Replacements in a minibinder against a Rokubacteria cupin

The target was a cupin type-2 domain-containing protein from unclassified Candidatus Rokubacteria.

Target sequence: MKWQVGQVLKSIEHRGGRVSLHFRHRDLEVMVVEVEGGSSLVDPSLWGRSSWHLVLQGQAAFHLGNTRWELLPEESVTVDSSTPYTIVNLSPERLRLLSIVRGGSPEVEGR

Starting binder sequence: SFTKEEIAAFASAVLKLKGRNTDILVPVSKEEAQEYGREILRRNPDVSVTVTEEQGAYVIRVRRR

Modelled complex:
């Protein structure tokens, strides 16, 4: 499946990266996360929500508290923590992730 | 956290995109990781699935035969 820019529902620009929401299905949101070469992404709106992140392009490090995981294309990680995490682009090229995140609103999940 | 059905759906989606392989890191117990692996195999009977421990978590390696 090919993602088209005109299909983006919402986009958030960060220093060093961008998070684009492409669509929602039930309580899951499908996003594309992009991180510039040599940069890191911190997006607190992703914390406190279970997520799955697949590397489509580039090489990533996920810093999950005291643990660090390096991912190559076709590798993925699940994050089920309220623990803050950072995504680091380990390559000079743009890092691109397919991310699926549970829950659209903390108020709904906090019931 | 994600259910075993959801993890298996993620694996199936990656296989459709690439047609070959995926590795999924899950910070769960060994028993849970093995259960996830069994569900992936159930949905995709033409793959092989192995579960290995790395850095206190589990990697589910999925390979087309």

All structures and effects described here are predictions from modelling, and none has been checked by experiment.

The first variant, N21→R, left predicted binding essentially unchanged. On the binder's first strand, N21 had only grazed target E74, while the longer, positive arginine formed a salt bridge with target E75. Binder K18 lost its packing against E74, which may have offset the gain. The starting design remained the baseline.

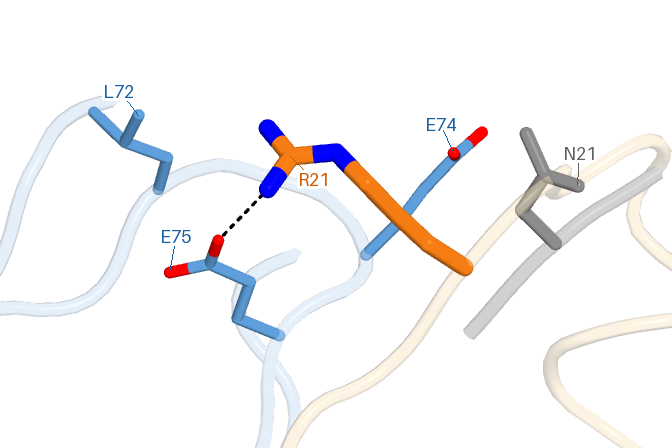
N21→R beside target L72, E74 and E75, with the old side chain in gray, the new one in orange and target residues in blue. Only one of the repeated predictions is pictured each time, with dashes for its possible hydrogen bonds; the text follows the consensus of the predictions, so the two can differ.

E6→D/T22→E came out far behind in the prediction and was dropped. E6, in the binder's first helix, had formed a salt bridge with target R102, and binder T22 had hydrogen-bonded to the backbone of target E74. The variant could not be placed reliably on the target. A shorter reach toward R102 or a new negative charge near E74 could have been responsible.

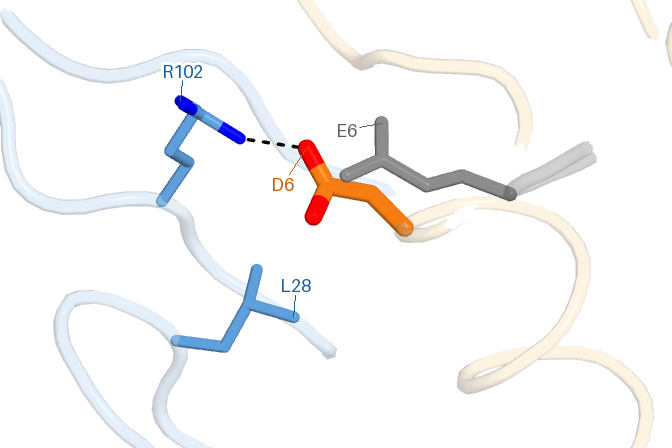
E6→D with target L28 and R102.

L17→A/I24→M was predicted to improve binding and became the baseline. Helix position 17 had no consistent contact with the target before or after. On the first strand, I24 had only brushed target W52 and S76, whereas the flexible, unbranched methionine settled against W52. The backbone of binder S1 also gained a hydrogen bond to target R102. Better cover of the tryptophan was a plausible explanation, although neither replacement was tried alone.

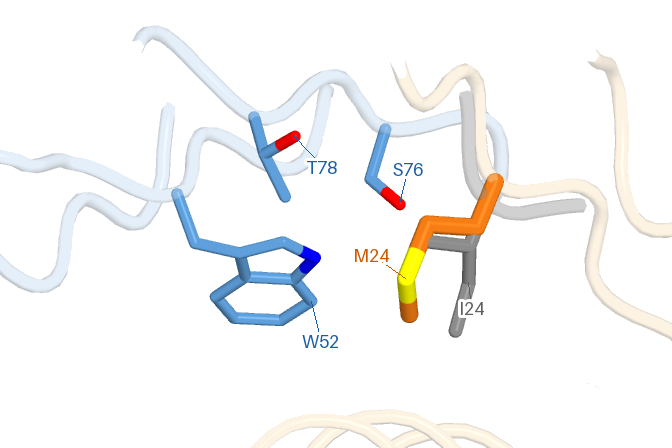
I24→M with target W52, S76 and T78.

With S1→A/E6→D, predicted binding was weaker, and the baseline stood. The backbone of the binder's N-terminal serine had hydrogen-bonded to target S50 and R102, and alanine kept only the bond to R102. D6 preserved the salt bridge to R102. Aspartate could therefore reach that partner, hinting that T22→E had been the more disruptive half of the earlier pair.

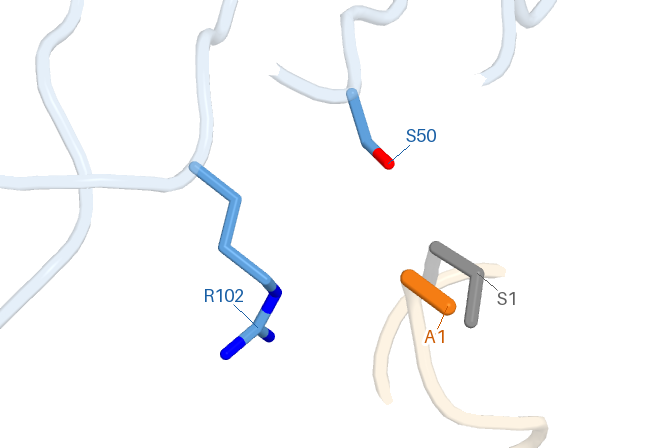
S1→A with target S50 and R102.

D23→S was expected to give a stronger binder and was carried forward. Binder D23 paired through its backbone with target S76, but held a negative charge close to target E75. Serine kept the pairing and added a backbone hydrogen bond to S76. The small, neutral side chain probably helped by removing repulsion where the two strands met.

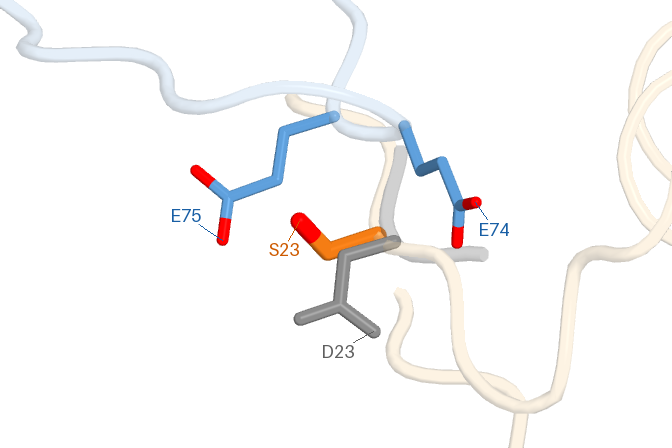
D23→S with target E74 and E75.

V26→Q was predicted to impair binding and was not kept. The valine, on the binder's first strand, had made only marginal contact with target T78. Glutamine hydrogen-bonded to T78 and binder F2 gained contact with it, but binder M24 lost the packing it had against that threonine. The new polar contact apparently did not repay the disturbance.

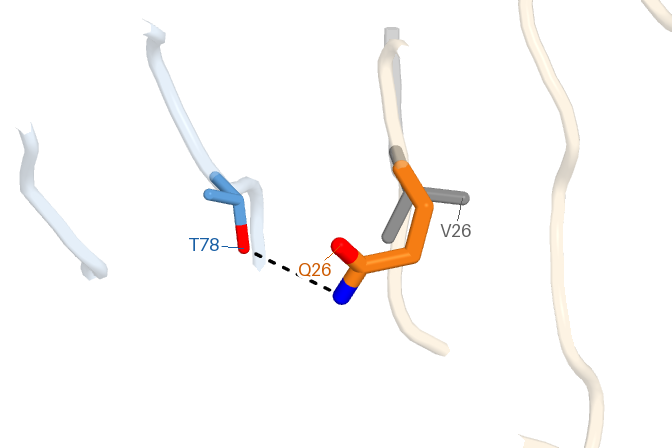
V26→Q with target T78.

V26→K came out far behind the baseline in the prediction. Lysine gave up valine's light touch on target T78 and found no lasting partner. Binder V59 gained contact with target W69, but M24 again left T78, and binder L25 lost its backbone pairing with target S76. Both results suggested that valine, a branched residue well suited to strands, supported the binding strand better than a long polar side chain did, and V26 stayed.

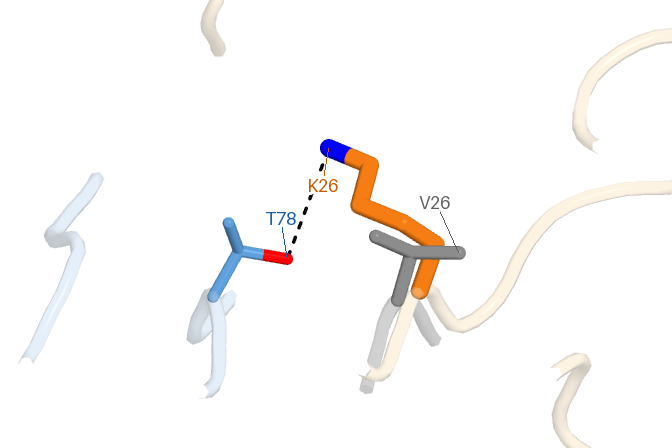
V26→K with target T78.

Predicted binding was weaker with S23→R, so serine was retained. Arginine kept the backbone pairing with target S76, lay against target E75 in a salt bridge, and hydrogen-bonded to the backbone of target E70. Binder V59 also met target W69. However, the additional bond to S76 disappeared, as did the contact between binder M24 and target T78. With serine ahead of both aspartate and arginine, a close fit of the strands seemed to matter more than complementary charge.

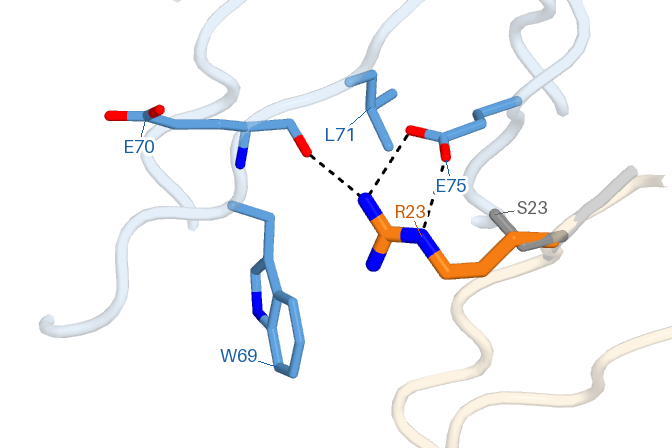
S23→R with target W69, E70, L71 and E75.

V14→G/K18→F was predicted to boost binding and became the new baseline. In the binder's first helix, V14 had rested against target W52, L54 and E74, while K18 by then scarcely reached E74. Glycine retained only a faint contact with L54, but phenylalanine spread across target L54, L56, P73 and E74. Binder S23 also gained backbone pairing with E74. An aromatic ring suited this largely nonpolar patch, and glycine may have made room for it, though their contributions were not separated.

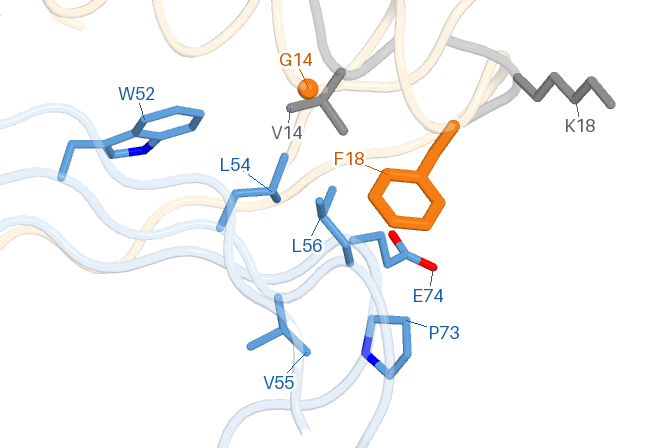
V14→G/K18→F with target W52, L54, V55, L56, P73 and E74.

N21→D/M24→S was expected to be a much weaker binder and was discarded. Binder N21 had lightly touched target E74, and M24 had lain against target W52 and T78. Modelling gave no dependable arrangement of the new complex. Serine was presumably too small and polar to stand in for methionine, and aspartate added negative charge near target E74 and E75, so either could have contributed.

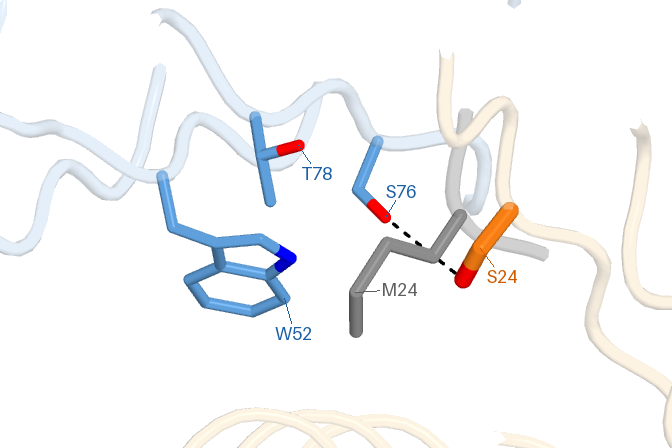
M24→S with target W52, S76 and T78.

A13→V/T22→Y was predicted to diminish binding sharply, and the baseline was unchanged. In the binder's helix, valine turned alanine's slight contact with target W52 into real packing. On the strand, tyrosine lost the threonine's hydrogen bond to the backbone of target E74 and only skimmed that residue. Both pairs that removed T22 had fared very poorly, which pointed to a role for the small hydroxyl side chain, though crowding by V13 could not be excluded.

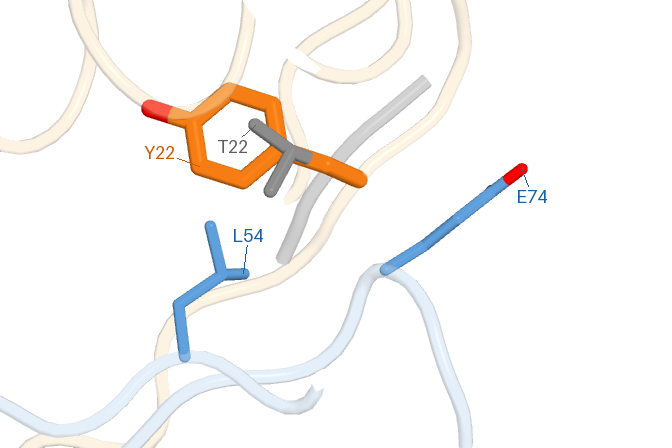
T22→Y with target L54 and E74.

S48→T/E54→K made no appreciable difference to predicted binding and was not adopted. Both positions lay on the binder's second strand, and position 48 had no regular target contact with either side chain. Lysine rested against target W69, which the glutamate had only just reached. Lysine often sits well on an aromatic ring, but here the pair brought no evident advantage.

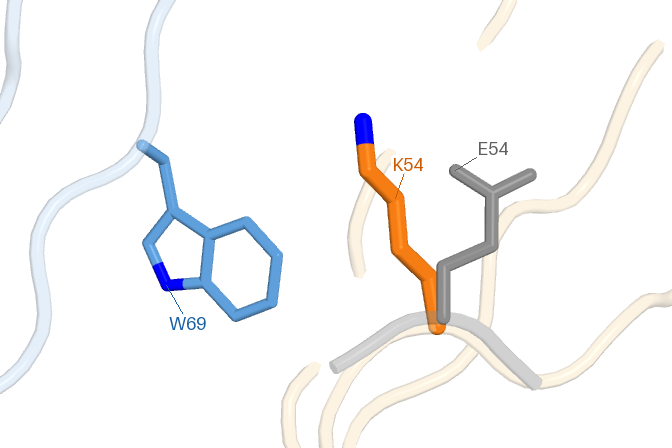
E54→K with target W69.

S1→I came out behind in the prediction and was set aside. The binder's terminal backbone kept its hydrogen bond to target S50 but lost the one to R102, the reverse of what had happened with alanine. Because these were backbone bonds, serine's role was probably indirect, perhaps letting the terminus sit within reach of both partners.

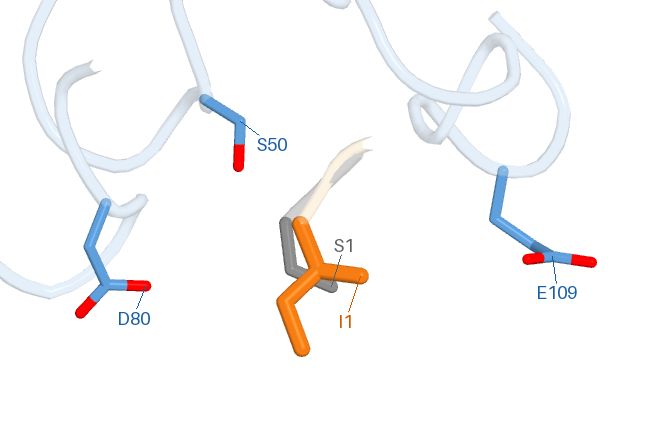
S1→I with target S50, D80 and E109.

For P27→A, predicted binding was about level with the baseline, and proline stayed. In the loop after the binder's first strand, both residues made only glancing contact with target T78. The rigid proline ring did not appear essential there.

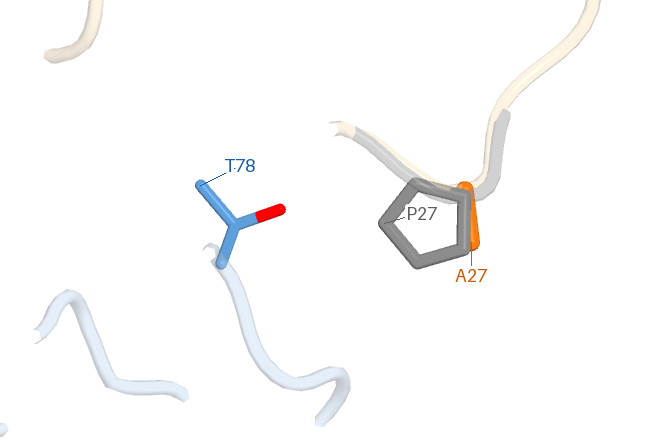
P27→A with target T78.

F10→W/F18→N was predicted to impair binding severely and was not taken forward. On the binder's helix, F10 had covered target W52 and I100, and F18 had covered target L54, L56, P73 and E74. No trustworthy binding geometry emerged for the variant. Tryptophan may have been too bulky for the first site, or asparagine too small and polar for the second.

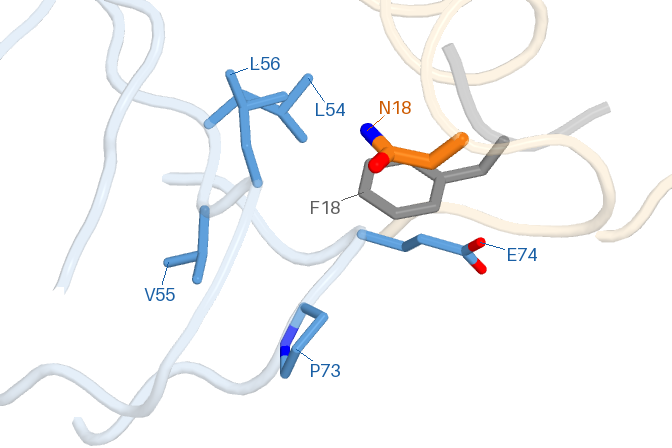
F18→N with target L54, V55, L56, P73 and E74.

With F2→Q/F18→Y, predicted binding was much weaker, and the variant was rejected. Binder F2 had nestled against target S50, S51 and R102. Glutamine instead hydrogen-bonded to target S50, T78 and the V79 backbone, and touched D80. Y18 kept target L54, L56 and E74 but lost P73.

The binder also shifted on the target. Its E6 gained a hydrogen bond to S50 and packing against R102, and its I7 met T78, but its S1 lost the bonds to S50 and R102 and its T22 lost the bond to E74. The new polar contacts apparently could not make up for the displaced ones, although the shift could not be assigned to either replacement.

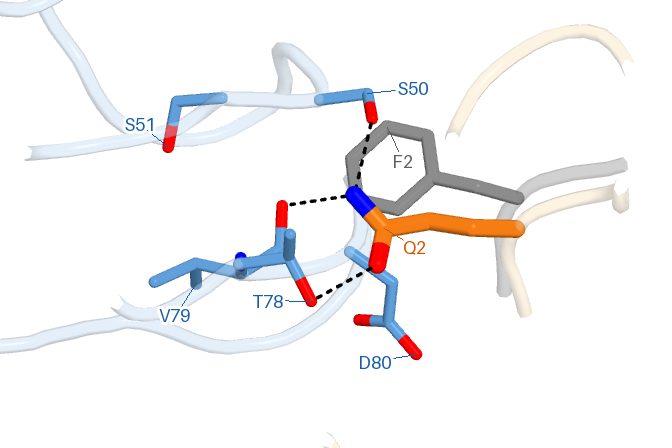
F2→Q with target S50, S51, T78, V79 and D80, with the old binder laid onto the new pose.

The best design overall carried V14→G/L17→A/K18→F/D23→S/I24→M. It came out far ahead of the starting design in the prediction, with a confidently modelled interface.

Final binder sequence: SFTKEEIAAFASAGLKAFGRNTSMLVPVSKEEAQEYGREILRRNPDVSVTVTEEQGAYVIRVRRR

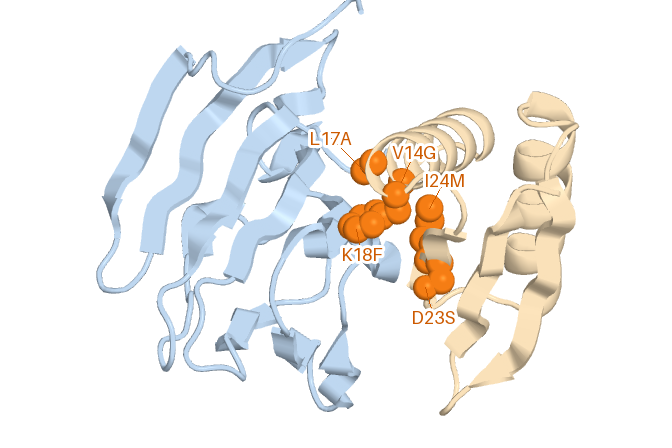
The whole final complex, with the target in pale blue, the binder in pale orange and side chains that differ from the start as orange spheres.

Against this target, the predictions favored a binder strand paired closely with the target's backbone, through binder S23 to target E74 and S76 and binder L25 to target S76 and T78. Along that strand, they favored threonine at 22 to bond to the E74 backbone, a small neutral residue at 23, a flexible nonpolar side chain at 24 against target W52 and T78, and valine at 26. Binder L25 also covered target V77 and shared target W69 with binder Q55 and A57.

Beside the strand, the favored design placed phenylalanine at binder position 10 on target W52 and I100, and at 18, together with glycine at 14, on target L54, L56 and P73. At the N-terminus, binder S1 and F2 engaged target S50 and R102, and binder E6 paired with R102 despite lying near the like-charged target D27.

The predictions argued against charged residues at binder position 23, long polar ones at 26 and nonpolar ones at 1. Less certainly, since those replacements came in pairs, they argued against removing T22 or putting polar residues at 2, 18 or 24. An added salt bridge or side-chain hydrogen bond brought no predicted gain when it cost strand pairing or existing packing.